# Tuning a minibinder against a bacterial acyl-CoA thioester hydrolase

A tryptophan marks one end of this site on a bacterial acyl-CoA thioester hydrolase. It sits on an exposed strand, which pairs with the third strand of a 65-residue minibinder through backbone hydrogen bonds.

Target: MSQGFRYYLRVRYGECDAQKVVFNARYGDYVDLATTEFLRALGYGAQLIDGRLDYQLVRQTLEWRAPARFDDVLEVQVRCTHVGTTSFVLETEFRIAGHHALCARAETVYVLIDAQGKTPVPAQLRDDLLRGCTAITDHAGWGTARIPTGRDT

Starting binder: SLPEMFRKARKQVLATGEMVSIEHTEIDPDLNIKIDTSAKLFLDENGNLKLHPKQHLENLNFDYD

Computed backbone of the complex, before any changes:
Amino acid sequence: MSQGFRYYLRVRYGECDAQKVVFNARYGDYVDLATTEFLRALGYGAQLIDGRLDYQLVRQTLEWRAPARFDDVLEVQVRCTHVGTTSFVLETEFRIAGHHALCARAETVYVLIDAQGKTPVPAQLRDDLLRGCTAITDHAGWGTARIPTGRDT
Amino acid sequence: SLPEMFRKARKQVLATGEMVSIEHTEIDPDLNIKIDTSAKLFLDENGNLKLHPKQHLENLNFDYD
Repeated sequence: MSQGFRYYLRVRYGECDAQKVVFNARYGDYVDLATTEFLRALGYGAQLIDGRLDYQLVRQTLEWRAPARFDDVLEVQVRCTHVGTTSFVLETEFRIAGHHALCARAETVYVLIDAQGKTPVPAQLRDDLLRGCTAITDHAGWGTARIPTGRDT
Repeated sequence: SLPEMFRKARKQVLATGEMVSIEHTEIDPDLNIKIDTSAKLFLDENGNLKLHPKQHLENLNFDYD
């Protein structure tokens, strides 16, 4: 089944408390990383770099259900749930890679901006956001750790 | 403070076995950000303390729609 866009990151030591559990506040940083990679996967990498695509986080809700720990690989799923006139809403779900249970979830509202302030979402960007993609961006090496041997259990 | 509220809630849940809810609002005046924190603390059926936190952040410098 298509899962939509997926991003893999590995939890690093500096992101964790003394019990090796990820600080809740770090999930905001993870959302930002995943959003950047989602937009890059939609084909907007160059526009992000040169500033033709710029946005500001204006609202975010985060919910935590289970801890992530040092050296866990997080599977991060991103999808767009709504596009307004100048805004777009991304849902971000965090799971420990290979596990079914939700670790955390975010809903983030971004406003598109330029030098003059808020700016309308172009029709092409609206269509691309709502369509999404099935790309996988693997910054943890998750895919390479599963070497095919015929005994995958 | 929020850390103190969590410490009290944890202690109360462990002592009574009853669920405790926390709600806290903070405004960062330098960034003009409102942060609403809520959480439910309770014991599961195995007696383990569980915590379901939620946080809502709003940038007061922007409106949208």

All structures here are computed, and every binding outcome is a prediction from a modelled interface, not a measurement. Each mutant is built on the current lead, initially the starting binder, and compared with it. Mutations are always in the binder; target residues are identified as such.

## Leucine 57 to aspartate and asparagine 59 to aspartate

This pair is predicted to diminish binding sharply. The original residues make backbone hydrogen bonds with target Gln60 and Val58, and the mutant cannot be placed reliably. Aspartate is a poor strand former, so two close together may disrupt the pairing.

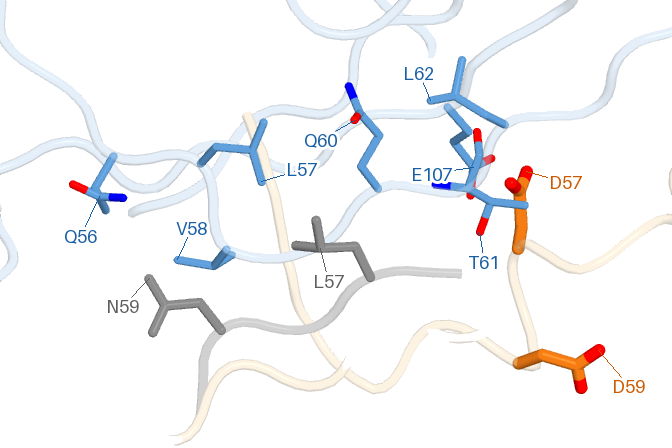
Aspartates 57 and 59 overlaid on the lead's pose near target Val58 and Gln60, with old side chains gray, new ones orange and target residues blue. Here and below, any dashes link polar atoms that lie close in one sampled model; the text follows the consensus of the predictions, so the two can differ.

## Leucine 57 to glycine and phenylalanine 62 to leucine

Predicted binding is reduced, and no dependable complex emerges. Glycine may loosen the strand opposite target Gln60, while leucine may cover target Gln56 and Val58 less well than the ring does.

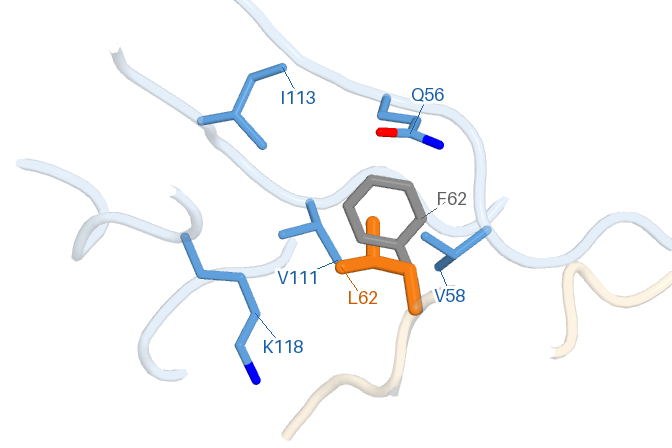
Phenylalanine 62 to leucine, near target Gln56 and Val58.

## Histidine 52 to serine

This single mutation brings a large predicted loss. His52 rests against target Arg65, and serine is probably too short to do likewise, though the mutant's placement is too uncertain to confirm that.

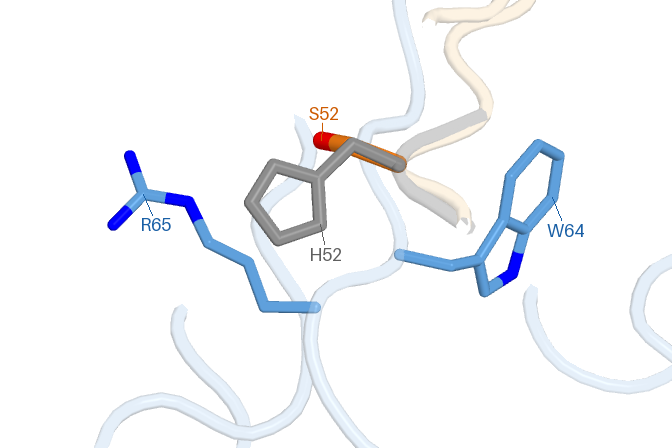
Histidine 52 to serine, beside target Trp64 and Arg65.

## Aspartate 30 to asparagine and glutamine 55 to glutamate

The mutant is expected to be a much weaker binder, with no trustworthy bound model. Loop residue Asp30 has no consistent target contact, whereas Gln55 pairs with target Leu62 and lies against target Trp64. A charge beside that ring may be costly, but neither mutation is tested alone.

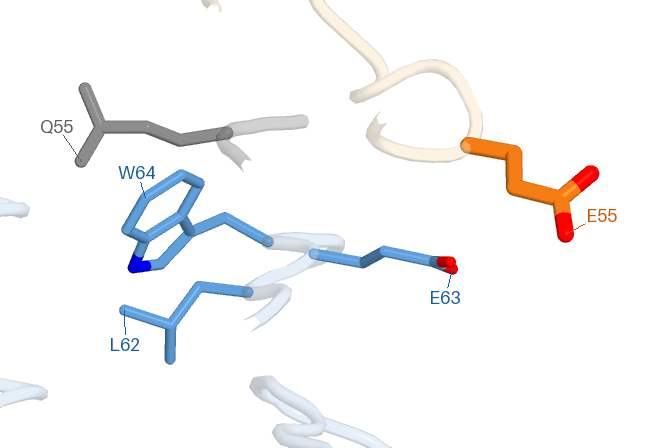
Glutamine 55 to glutamate, overlaid on the lead's pose near target Leu62 and Trp64.

## Proline 53 to valine and leucine 57 to threonine

Predicted binding is essentially unchanged. Valine keeps proline's backbone bond and packing with target Trp64, and threonine keeps the backbone bond to target Gln60. The starting binder remains the current lead.

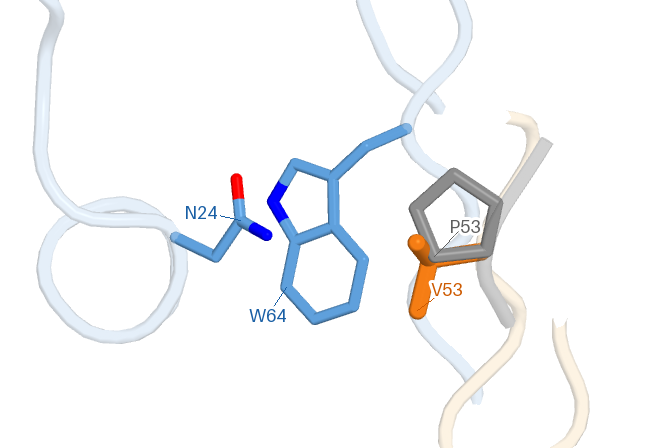
Proline 53 to valine, near target Asn24 and Trp64.

## Aspartate 30 to valine and leucine 57 to threonine

Together these are predicted to boost binding, and both carry forward. Position 30 still has no regular target partner and Thr57 retains the bond to target Gln60, while binder Asp65 gains a hydrogen bond to target Ser87. Thr57 also appears in the previous, neutral pair, which hints at a role for Val30 that its contacts don't explain.

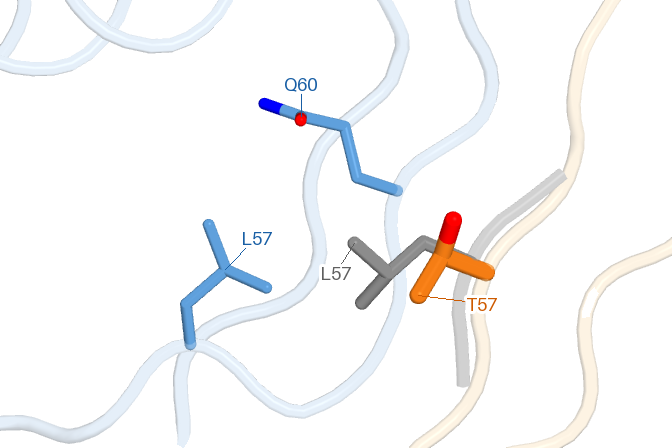
Leucine 57 to threonine, opposite target Leu57 and Gln60.

## Histidine 56 to threonine

Predicted binding is improved, so Thr56 joins the current lead. Histidine leans on target Arg59 and hydrogen-bonds to target Thr61; threonine does both and also nestles against that Thr61. Its branched shape likely suits the strand while keeping a hydroxyl within bonding reach.

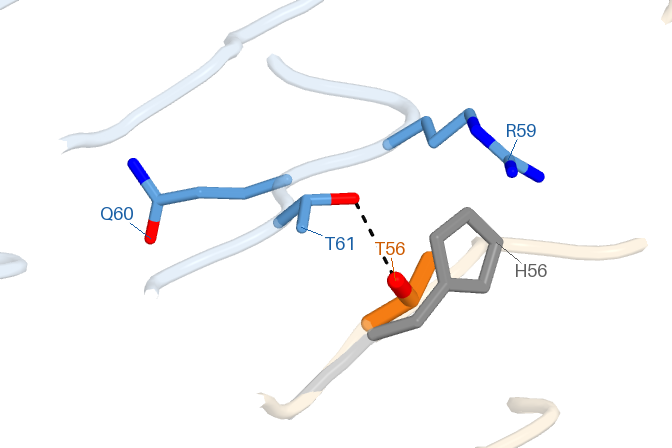
Histidine 56 to threonine, facing target Arg59 and Thr61.

## Phenylalanine 62 to isoleucine

Predicted binding holds steady, and Phe62 stays. Either side chain covers target Gln56 and Val58, suggesting that this loop position needs hydrophobic bulk more than an aromatic ring.

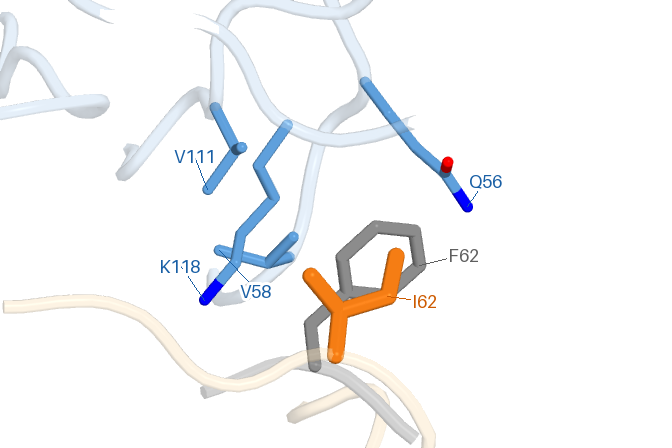
Phenylalanine 62 to isoleucine, near target Gln56 and Val58.

## Histidine 52 to aspartate and tyrosine 64 to glutamate

The result is a large predicted loss. Asp52 only grazes target Trp64 and Arg65. Tyr64 covers target Val58, Val109 and Val111, and glutamate keeps only Val109 of these. It does form a salt bridge with target Arg59, but binder Glu58 stops packing there. Lost packing plausibly outweighs the new polar contacts.

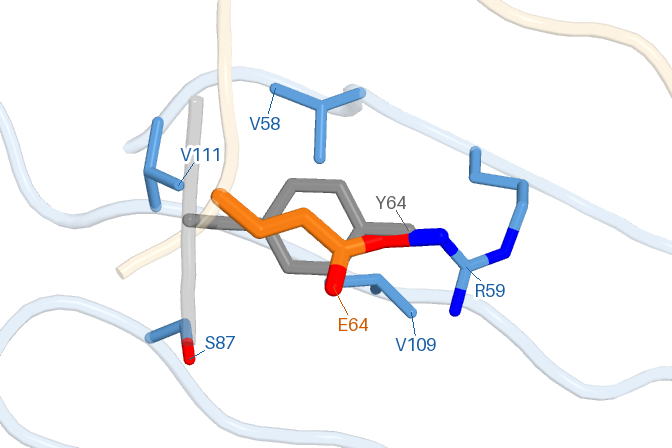
Tyrosine 64 to glutamate, among target Val58, Arg59, Val109 and Val111.

## Histidine 52 to tryptophan and glutamine 55 to tyrosine

This mutant is expected to bind about as well as the current lead, which stands. Trp52 still lies on target Arg65, and Tyr55 preserves the contacts with target Leu62 and Trp64. Both positions appear to have room for large, neutral rings.

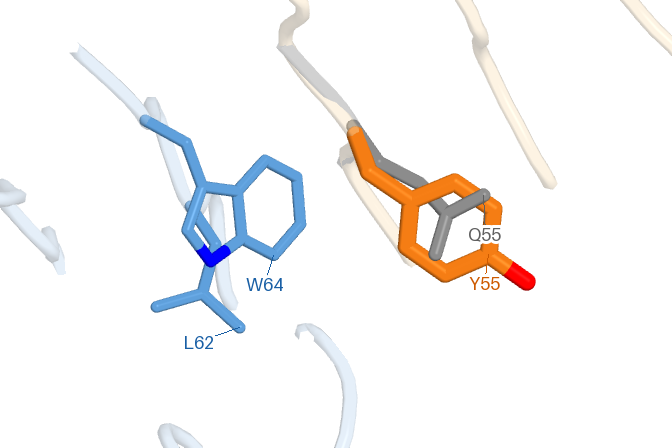
Glutamine 55 to tyrosine, beside target Leu62 and Trp64.

## Threonine 57 to isoleucine

No real change in binding is predicted, so Thr57 remains. Both residues meet target Gln60 through the backbone, which may be why the hydroxyl is dispensable.

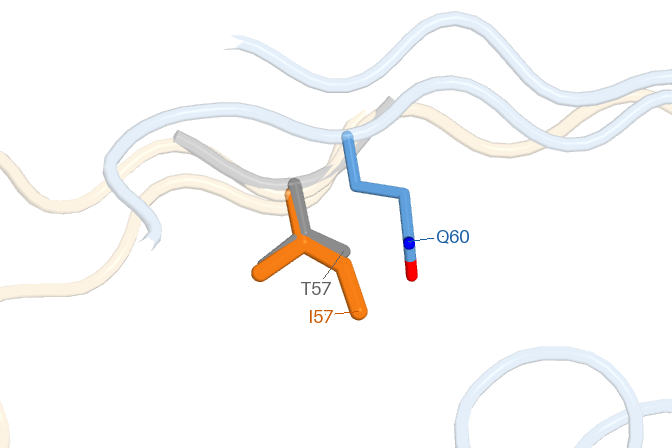
Threonine 57 to isoleucine, opposite target Gln60.

## Lysine 34 to arginine

The swap leaves predicted binding level and is not kept. It preserves a positive charge on the binder's second strand, where neither residue consistently reaches the target.

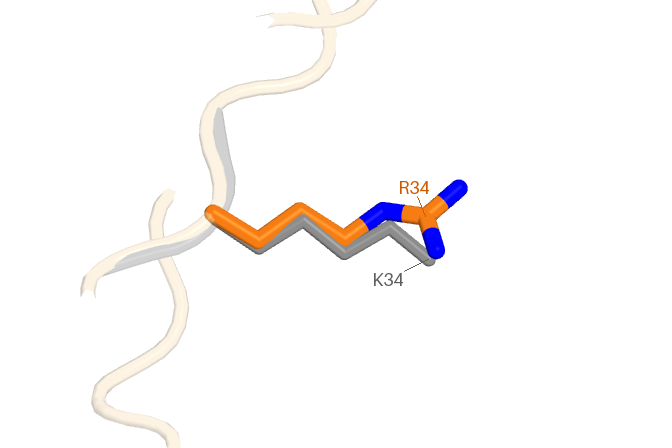
Lysine 34 to arginine, with no target residue close enough to draw.

## Leucine 51 to isoleucine and aspartate 65 to asparagine

This mutant is expected to be a stronger binder and becomes the current lead. Position 51 only brushes target Trp64, before and after. Asp65 touches target Gly84 and hydrogen-bonds to target Thr85 and Ser87; Asn65 instead pairs backbone to backbone with target Thr85 and Thr86, with further bonds to Thr86 and Ser87. Binder Tyr64 also settles against target Ser87. A better seated tail could explain the gain, but neither mutation is isolated.

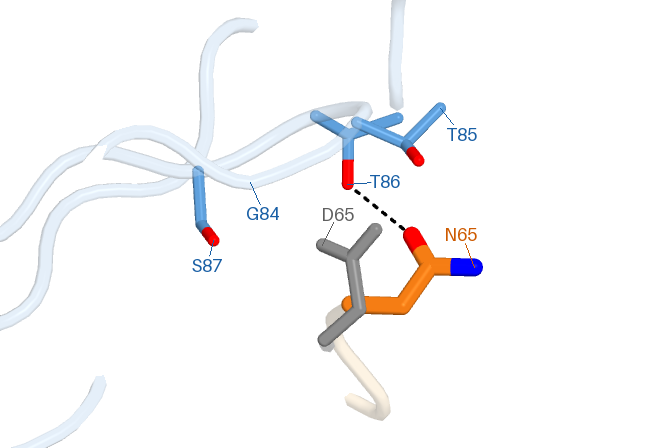
Aspartate 65 to asparagine, at the target segment from Gly84 to Ser87.

## Threonine 56 to asparagine and asparagine 65 to glutamine

Predicted binding is greatly reduced. Asn56 keeps the hydrogen bond to target Thr61 but loses threonine's packing, and the longer Gln65 retains only the bond to target Ser87. Binder Glu58 also loses its salt bridge with target Arg59. New polar contacts, including one between binder Lys54 and target Glu63, apparently cannot compensate.

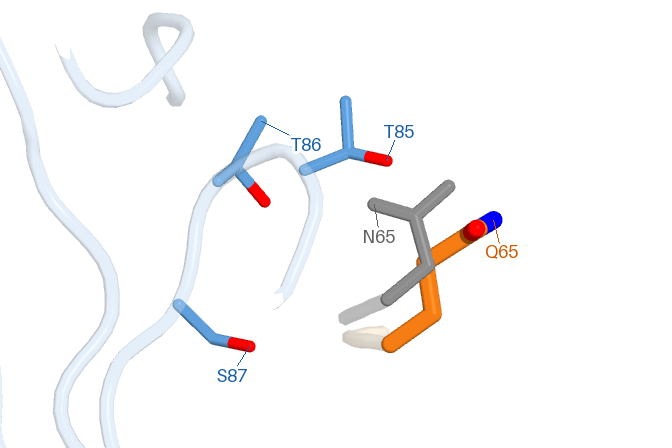
Asparagine 65 to glutamine, near target Thr85, Thr86 and Ser87.

## Glutamate 58 to tyrosine

On its own, this is predicted to diminish binding severely. Glu58 lies along target Arg59 and forms a salt bridge that tyrosine cannot make. That is the likely cause, although the mutant gives no reliable complex to inspect.

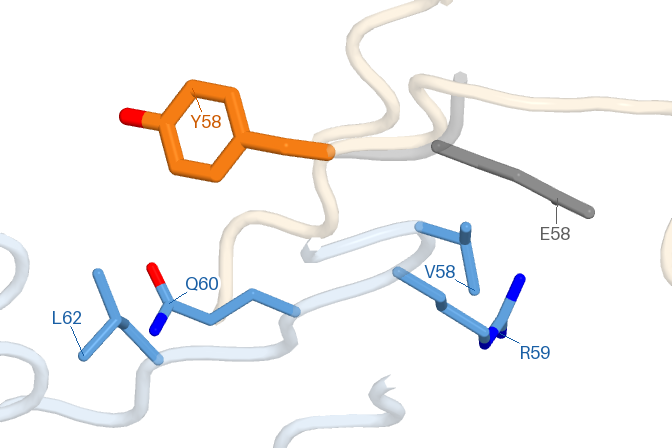
Glutamate 58 to tyrosine, near target Arg59 and Gln60.

## Histidine 52 to tyrosine and asparagine 59 to leucine

Predicted binding is about the same, and neither mutation is kept. Tyr52 maintains the contact with target Arg65, and Leu59 keeps the backbone bond and packing with target Val58. Binder Phe62 gains contact with target Val111 and Lys118, while binder Tyr64 leaves target Ser87.

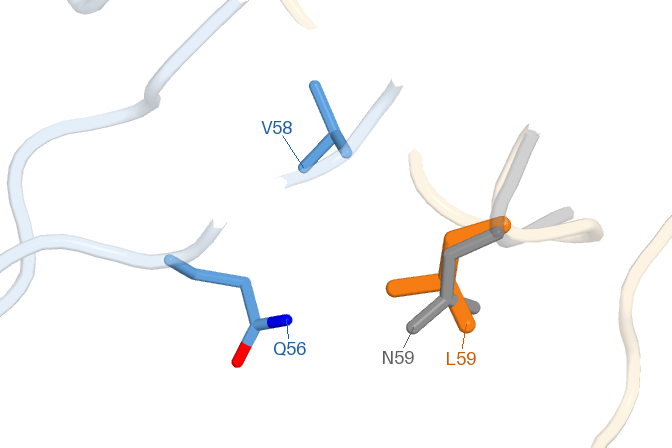
Asparagine 59 to leucine, beside target Gln56 and Val58.

## Proline 53 to valine and threonine 56 to isoleucine

A weaker binder is expected here. Val53 again preserves the contacts with target Trp64. Ile56 still touches target Thr61 but loses the hydrogen bond to it and the packing on target Arg59, and binder Asn65 sheds two bonds. Since Val53 is tolerated in an earlier pair, the missing hydroxyl is the likelier cause.

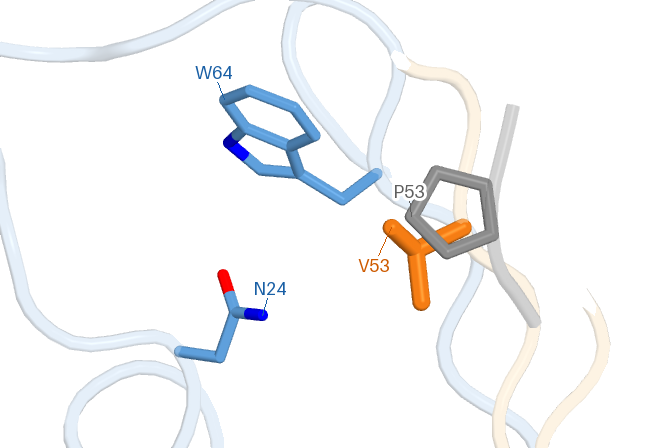
Proline 53 to valine, beside target Asn24 and Trp64.

## Proline 53 to glycine and lysine 54 to leucine

A steep predicted loss follows. Gly53 keeps the backbone bond to target Trp64 but has no side chain to rest on it, while Leu54 touches target Thr61 and Glu63 as lysine does. Binder Thr56 and Glu58 lose packing too, perhaps because the strand loosens.

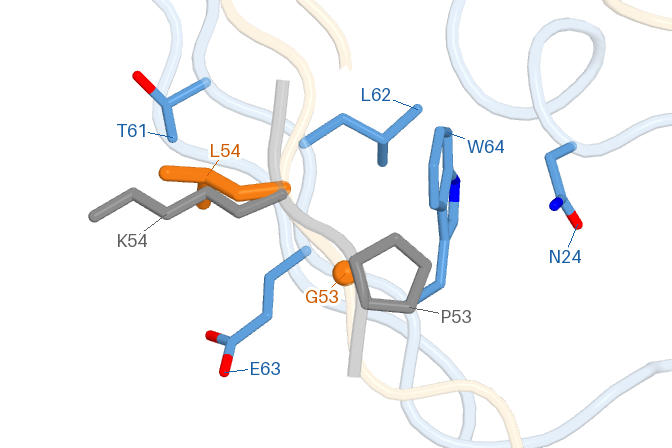
Proline 53 to glycine and lysine 54 to leucine, along target Thr61, Glu63 and Trp64.

## Histidine 52 to tyrosine and asparagine 65 to aspartate

Predicted binding is effectively unchanged, so the current lead stays. Tyr52 sits on target Arg65 as histidine does, and Asp65 resumes its earlier contacts with target Gly84, Thr85 and Ser87. This cautions against crediting Asn65 alone for the earlier gain.

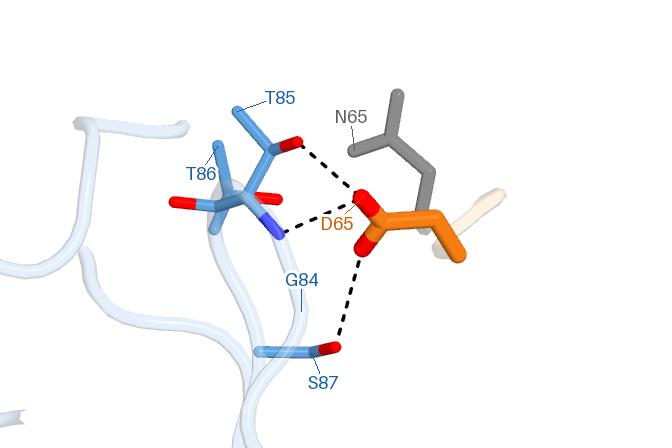
Asparagine 65 to aspartate, at the target segment from Gly84 to Ser87.

## What this target wants from a binder

The best design overall: SLPEMFRKARKQVLATGEMVSIEHTEIDPVLNIKIDTSAKLFLDENGNLKIHPKQTTENLNFDYN

It carries Val30, Ile51, Thr56, Thr57 and Asn65, has a confidently modelled interface, and is predicted to bind far better than the start.

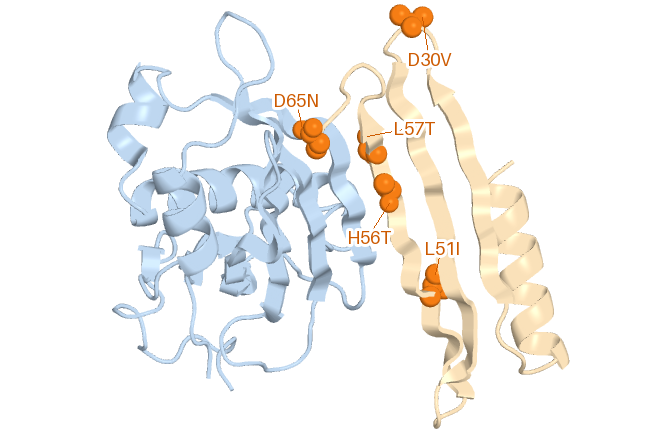
The final complex, with the target pale blue, the binder pale orange and side chains that differ from the start as orange spheres.

The predictions favor a strand whose residues 53, 55, 57 and 59 pair with target Trp64, Leu62, Gln60 and Val58. Several neutral side chains suit these positions. Between them, the preferences look more specific: threonine at 56 to pack and hydrogen-bond with target Thr61, and glutamate at 58 to meet target Arg59.

At the ends, they favor a ring at 52 against target Arg65, phenylalanine or isoleucine at 62, tyrosine at 64 over the target's valines, and asparagine or aspartate at 65 beside target Thr85 and Ser87.

They argue against shrinking residue 52 or replacing the acid at 58. With less certainty, since the evidence comes from paired mutations, they also disfavor glycine in the pairing strand and acidic residues at 55, 57, 59 or 64.